The target is the phosphocarrier protein HPr from Desulfovibrionales: MTFDNQTPGAESGKTESRQVVVANEHGLHARPAGKLAQKAQAFQADILIVHDEQVVDAKSILDVLTLAAGPGEVLEIRATGSDAAEAADVLEALFKNNFEE

The starting binder is a nanobody, numbered sequentially along its chain: EVQLVESGGGLVQPGGSLTLSCAASGFTGIIKIMAWYRQAPGKKRELVAGIDSSGYRAYMDSVKGRFTISRDNAKNSVYLQMNSLRAEDTAVYYCAAFDSDGEEDEYWGQGTLVTVSS

Folding the sequences together gives this model.
């Protein structure tokens, strides 16, 4: 079986998954959402944030804001691409450090 | 000196329409993100719709297809066209602006009440 022809030249097919917790007091409001999106944009990987059944593009501040994720909520970071492992590590660290950079 | 001034709220019957407007002043240049939030009695404030300076739009699921956000970058104004209004849309609607290149600057209007009732 050949790859579906929409996989562009990267080490595609590898998906990294991390479970993270929103620990900051006011949740994923504009400032943490912006920091998340800015960090995500540094990577080639496709990066999704999953909350319950909602899936959004981590590179879009507006999409991240639609999650309305509050303190204590669990999210999944799902990264796919050649730098997916590094992307997942960086974003996981961002949540762990309460978006302190 | 930054100010966001909302207008257009009011009482409307289910199925009706309203247009909310928000004018931003005290900013220099184009605001990166402008958005509408709402807060119903006893509920947390939630994002309704947002639009960035390039015109990319995002909506909460319950308003997709009914609400349209737009902006005029020259005026730093944002608009919310609300159609097919339902009782569940009753809330105070807040205009918000996020004008930070990595800063945490959030600006909020005072809100405009939208009541959807028979």
């Amino acid at each position: 079986m050949t790859f579906d022809n929409q996989t562009p030249g990267a080490e595609s097919g590898k998906t990294e998954s991390r479970q993270v917790v929103v620990a900051n007091e006011h949740g994923l409001h504009a400032r943490p959402a912006g920091k998340l999106a800015q960090k995500a944009q540094a990577f080639q990987a496709d990066i999704l944030i999953v909350h319950d059944e909602q899936v959004v593009d981590a590179k879009s501040i507006l999409d991240v804001l639609t999650l309305a994720a509050g303190p204590g909520e669990v999210l999944e970071i799902r990264a796919t691409g050649s730098d997916a492992a590094e992307a997942a590590d960086v974003l996981e660290a961002l949540f762990k450090n309460n978006f302190e950079e | 000196e930054v100010q966001l001034v909302e207008s257009g709220g009011g009482l409307v019957q289910p199925g009706g329409s309203l247009t909310l407007s928000c004018a931003a002043s005290g900013f220099t240049g184009i605001i990166k993100i402008m958005a509408w939030y709402r807060q119903a009695p006893g509920k947390k404030r939630e994002l309704v719709a947002g639009i960035d300076s390039s015109g990319y739009r995002a909506y909460m699921d319950s308003v997709k297809g009914r609400f349209t956000i737009s902006r005029d970058n020259a005026k730093n104004s944002v608009y919310l066209q609300m159609n097919s209004l339902r009782a569940e849309d009753t809330a105070v609607y807040y205009c918000a602006a996020f004008d930070s290149d990595g800063e945490e600057d959030e600006y909020w209007g005072q809100g405009t009440l939208v009541t959807v009732s028979s």

All structures are computer models, and all effects on binding are predicted from them rather than measured.

The first step, I51P, alters a binder CDR2 residue that only grazes target L62. Swapped into the starting design, which is the reference until a variant improves on it, the mutation severely impairs predicted binding. No reliable pose emerges, perhaps because proline distorts the backbone supporting CDR2.

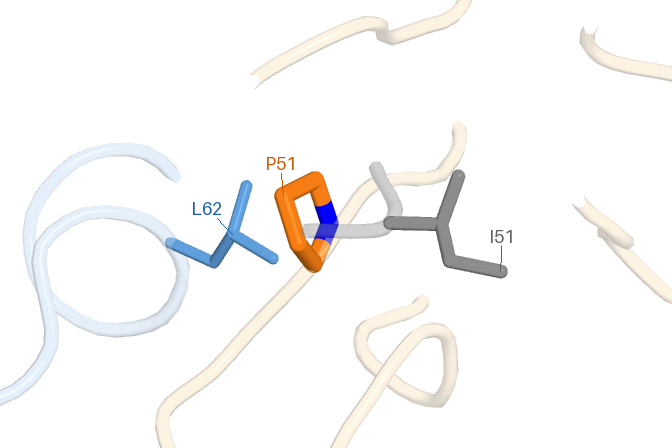
I51P laid onto the earlier pose, with the old side chain gray, the new one orange and target L62 blue. Throughout, dashed lines are the polar contacts of just the one model drawn; the text follows the consensus of the predictions, so the two can differ.

Y56F removes the hydroxyl from a CDR2 tyrosine that rests against target L62 and D63 and hydrogen-bonds to the latter. Introducing it is expected to lower binding sharply. The binder can no longer be placed with confidence. Since the ring is retained, the hydrogen bond is probably what is missed.

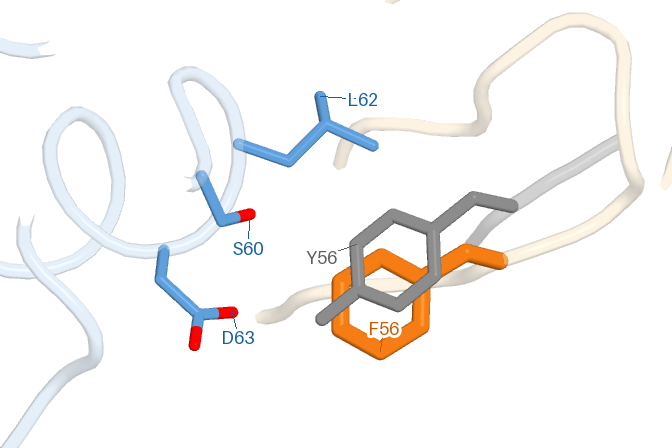
Y56F with target S60, L62 and D63.

K32D reverses the charge of a CDR1 residue with no stable target contact. The predicted effect on affinity is beneficial, and the variant becomes the reference. The aspartate brushes target I61, while binder M60 gains contact with target T66. The benefit may come from altered electrostatics or seating.

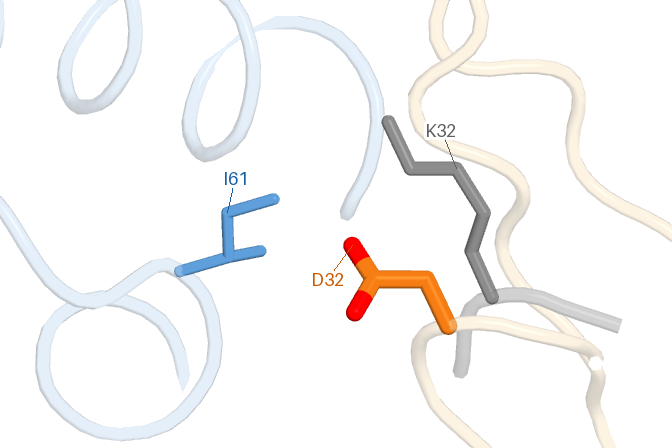
K32D with target I61.

The next step pairs I31L, at a CDR1 position without steady contact, with E106D in CDR3. The glutamate hydrogen-bonds to target H29 and the backbone of A30 and R31, and lies against A30. Together the mutations leave the modelled hold looser than in the reference. The aspartate only skims target A30 and R31, and binder E104 loses its packing against R31. Shorter reach is a plausible cause, although I31L may contribute.

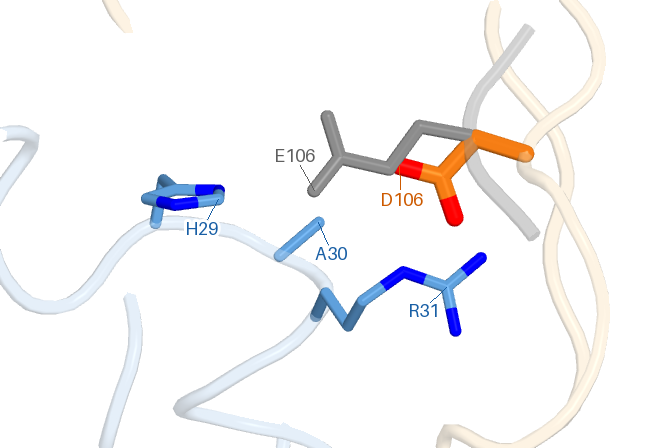
E106D with target H29, A30 and R31.

G50D adds a charged side chain where a CDR2 glycine just reaches target L62. Placed in the reference, it seems highly unfavorable to predicted binding. No convincing complex forms, suggesting little room for a side chain beside this leucine.

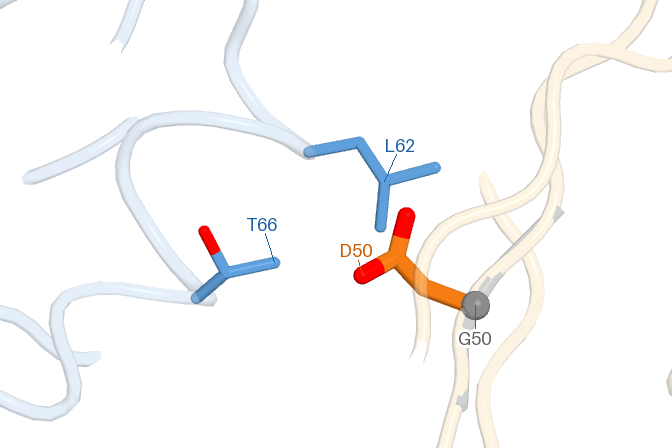
G50D laid onto the earlier pose, with target L62 and T66.

E104G removes a CDR3 side chain that contacts target R31 and G34 and hydrogen-bonds to Q38. Swapped into the reference, it boosts predicted binding and is carried forward. The glycine makes no steady contact, but the pose shifts: binder F98 meets target I61 and binder D101 meets target Q38, while binder E106 loses its bond to the target A30 backbone. A more flexible loop may let its neighbors fit better.

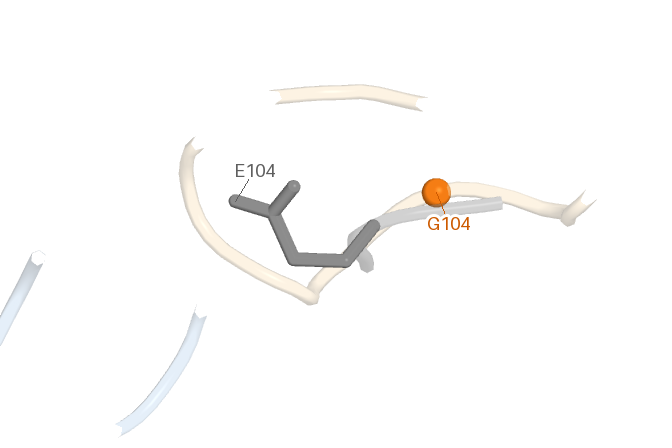
E104G, with the old binder laid onto the new pose.

E106P replaces the glutamate that still touches target A30 and bonds to the backbone of R31. Introducing it is predicted to lower binding greatly. The pose becomes uncertain. Proline, like the shorter aspartate, presumably cannot reproduce the glutamate's reach to the target backbone.

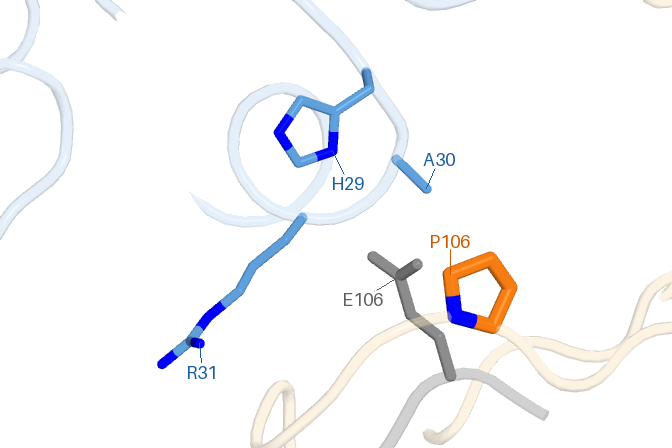
E106P with target H29, A30 and R31.

I33V trims one carbon from a CDR1 side chain nestled against target I61 and L62. The expected effect on affinity is strongly detrimental. Valine keeps only a glancing contact with I61, and binder D101 parts from target Q38. This hydrophobic patch appears to need the full length of isoleucine.

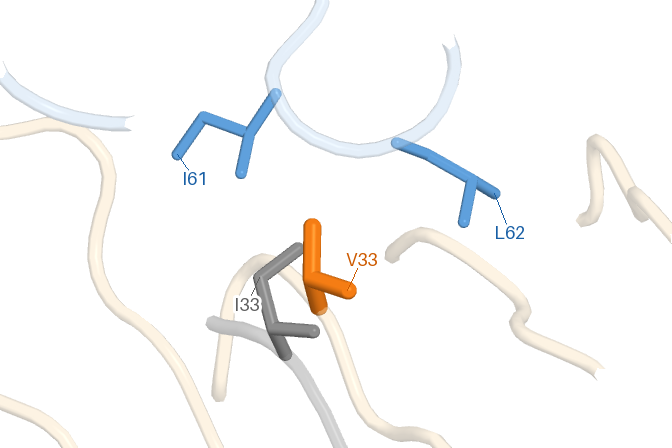
I33V with target I61 and L62.

D52Y puts an aromatic ring in place of a CDR2 aspartate that lightly touches target L62. It leaves the computed hold far looser. No dependable pose is found, suggesting that the aspartate matters more than its slight contact implies.

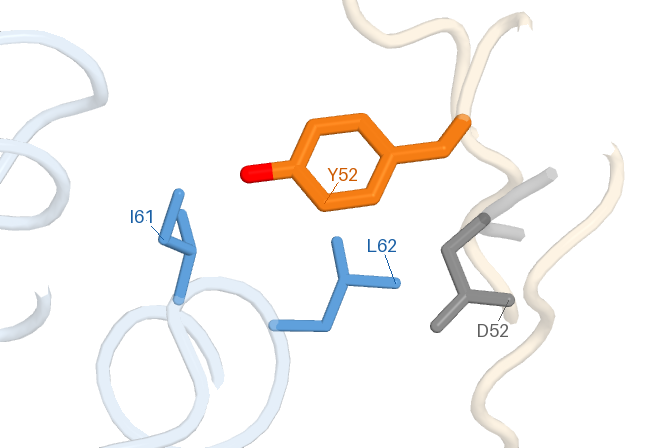
D52Y with target I61 and L62.

G102R changes a CDR3 glycine that skirts target R31, G34 and K35. In the reference, it seems unfavorable to modelled binding. The arginine finds no stable partner, and binder F98 and D101 lose target I61 and Q38, respectively. A side chain may disturb the loop, particularly a positive one near two basic target residues.

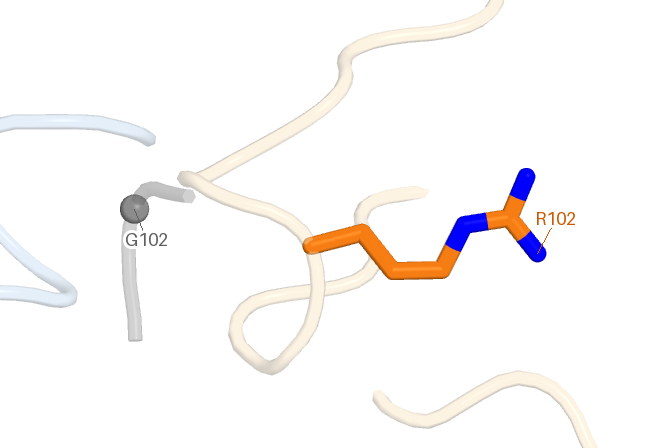
G102R, with the old binder laid onto the new pose.

D52S tries a small, neutral residue in place of the aspartate bordering target L62. Swapped into the reference, it markedly impairs predicted binding. Serine keeps that marginal contact, yet binder M60, F98 and D101 separate from target T66, I61 and Q38, respectively. Bulk alone therefore cannot explain this position, and the carboxylate may help to organize CDR2.

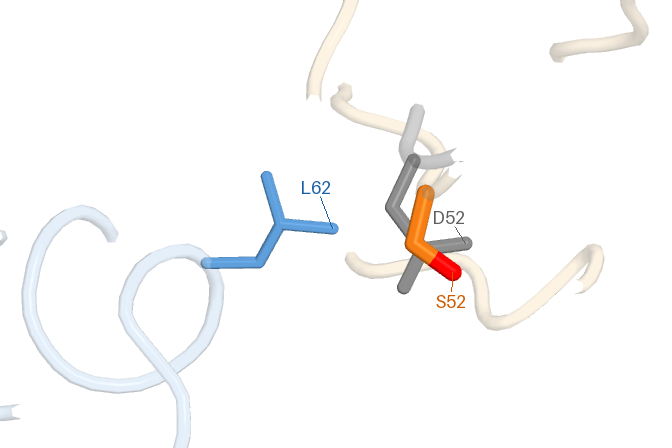
D52S with target L62.

Y56W and G102S come together, changing the tyrosine that engages target L62 and D63 and the glycine near target R31, G34 and K35. Introducing both is expected to lower binding steeply. The model yields no trustworthy pose. Tryptophan, like phenylalanine, lacks the hydroxyl that bonds to D63, but its effect cannot be separated from that of the serine.

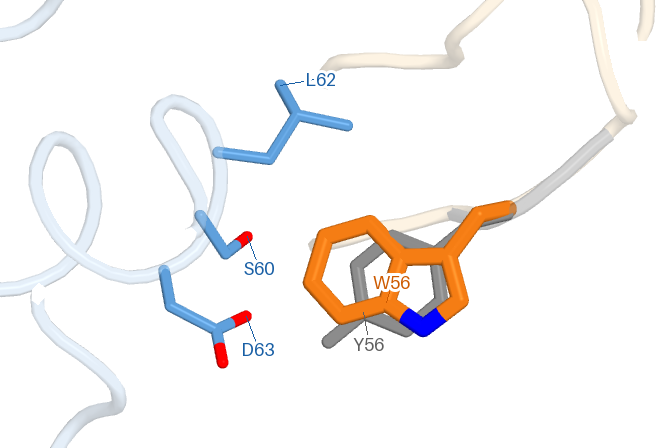
Y56W laid onto the earlier pose, with target S60, L62 and D63.

T28I in CDR1 and R57A in CDR2 alter two residues with no persistent target contact. Their predicted effect on affinity is beneficial, and both enter the reference. Neither new residue engages the target steadily, so the contacts do not explain the gain.

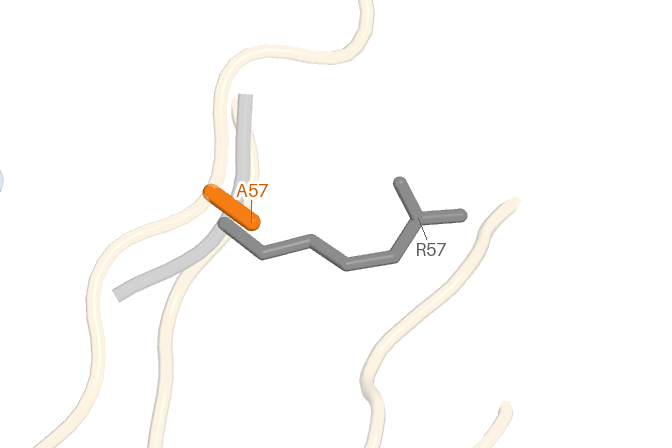
R57A, with no target residue near enough to draw.

A57R restores the arginine at this non-contacting position while retaining binder I28. It leaves the modelled hold much looser. The arginine still has no steady target partner. Binder E103 gains a salt bridge to target R31, but the reference's backbone hydrogen bond from binder G104 to R31 disappears, as does the contact of binder M60 with target T66. The reversal isolates a benefit of alanine in this background, probably an indirect one.

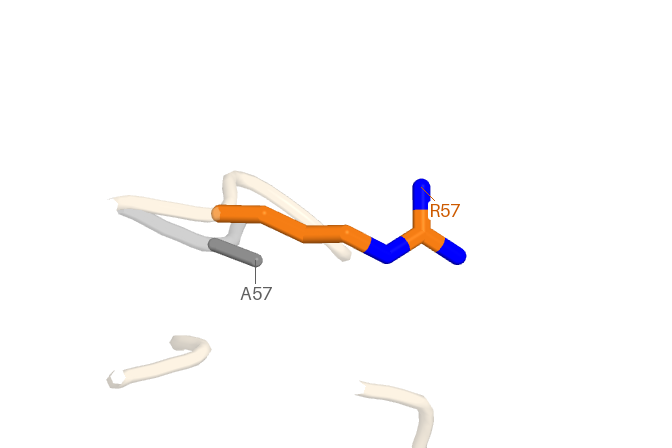
A57R, with no target residue near enough to draw.

D101N neutralizes the CDR3 aspartate lying against target Q38. Placed in the reference, it seems very unfavorable to predicted binding. Asparagine scarcely reaches Q38, binder F98 loses target I61, and the backbone of binder G102 loses a hydrogen bond to target R31. As the side chains are similar in size, the charge may help to position the loop.

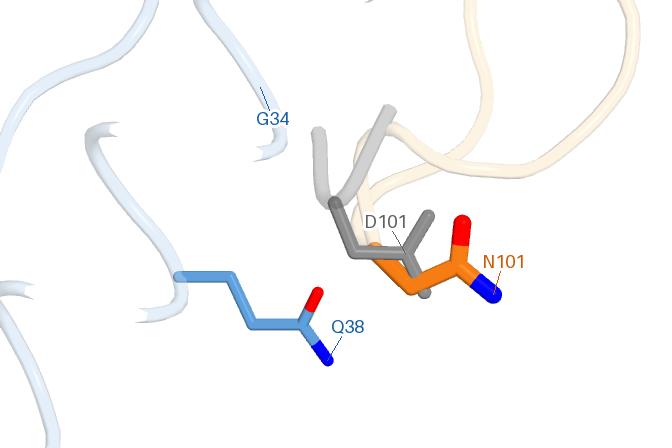
D101N with target G34 and Q38.

G50T and Y59R change two CDR2 residues in faint contact with target L62 and T66, respectively. Swapped into the reference, the pair severely impairs computed binding. No clear pose remains. Crowding at binder position 50 would agree with G50D, although Y59R could also be responsible.

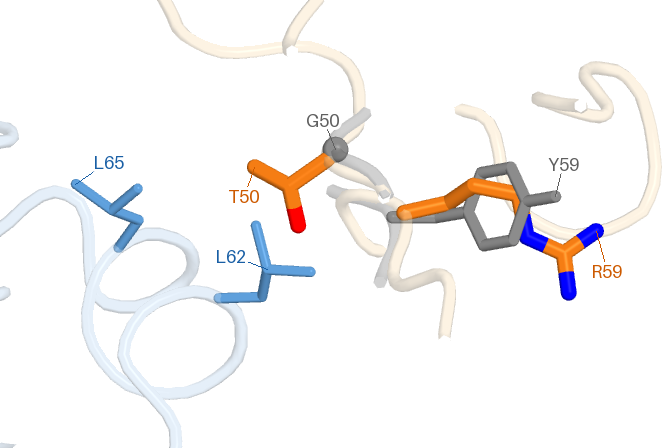
G50T and Y59R laid onto the earlier pose, with target L62 and L65.

D52W places tryptophan where the aspartate grazes target L62. Introducing it is predicted to lower binding drastically. The binder has no reliable placement. With tyrosine, serine and tryptophan all disfavored, the likeliest shared cause is loss of the aspartate itself.

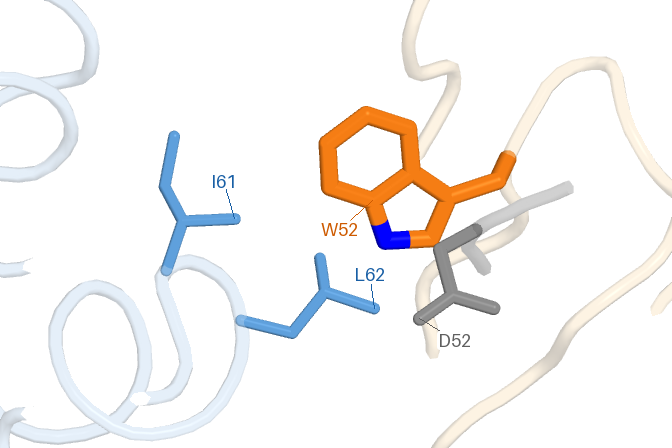
D52W with target I61 and L62.

F98R replaces the CDR3 ring that sits against target A30, I61 and L65. The expected effect on affinity is highly detrimental. No credible pose is obtained, probably because a charged group is a poor match for these nonpolar side chains.

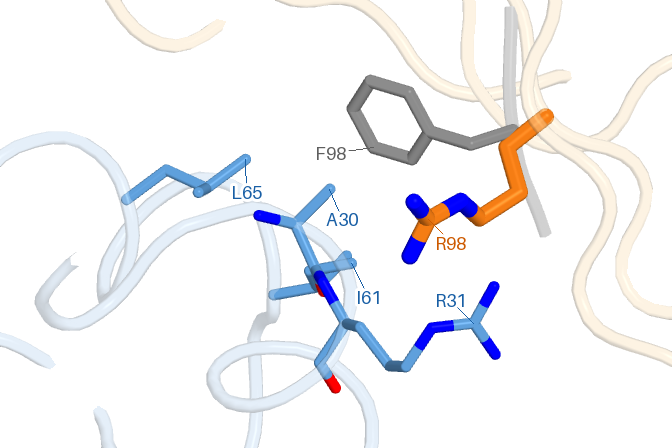
F98R laid onto the earlier pose, with target A30, R31, I61 and L65.

A58N puts a larger, polar residue in place of a CDR2 alanine resting on target L62. It leaves the predicted hold far looser than in the reference. Asparagine keeps that contact and both touches and hydrogen-bonds to target T66. However, binder L47 and M60 lose T66, and binder F98 loses target I61. The new bond apparently fails to repay the lost packing.

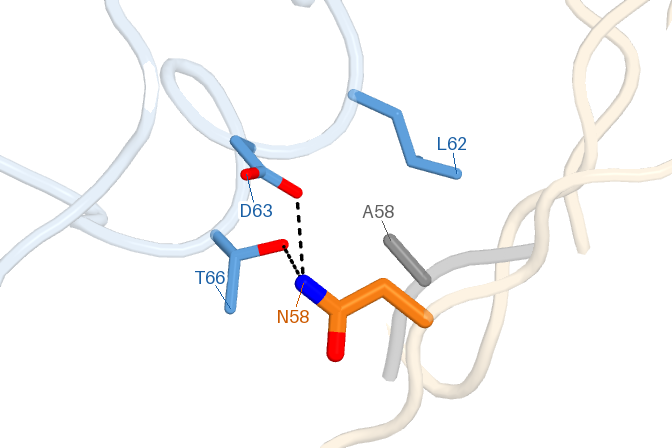
A58N with target L62, D63 and T66.

The best design overall carries T28I, K32D, R57A and E104G, has a confidently modelled interface, and is predicted to bind far better than the start: EVQLVESGGGLVQPGGSLTLSCAASGFIGIIDIMAWYRQAPGKKRELVAGIDSSGYAAYMDSVKGRFTISRDNAKNSVYLQMNSLRAEDTAVYYCAAFDSDGEGDEYWGQGTLVTVSS

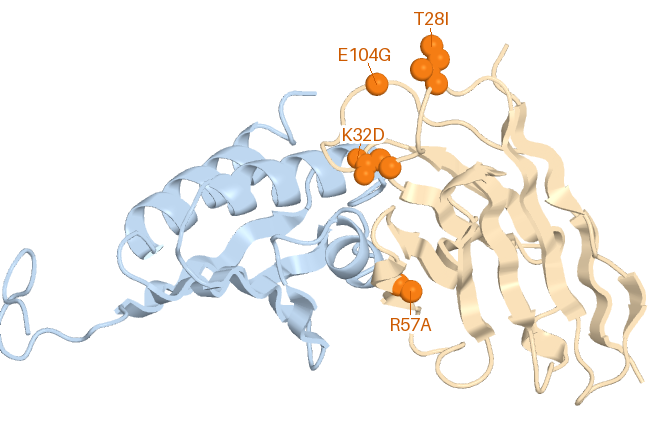
The final complex, with the target pale blue, the binder pale orange and the side chains that differ from the start as orange spheres.

The predictions favor a binder that covers the helical patch of target A30, I61, L62, L65 and T66 with nonpolar side chains. On the binder, these are a full-length isoleucine at 33, an aromatic F98, a small A58, and framework L47 and M60. Binder Y56 adds a ring against target L62 and a hydroxyl for target D63. In CDR3, the models favor aspartate at 101 against target Q38, glutamate at 106 against target A30, and glycines at 102 and 104, whose backbones bond to target R31.

Around these contacts, the predictions prefer binder D32, G50, D52 and A57, even though these touch the target little or not at all. They argue against proline at binder positions 51 and 106, arginine at 57, 98 and 102, loss of the carboxylate at 52 or 101, and new polar contacts gained at the expense of hydrophobic packing.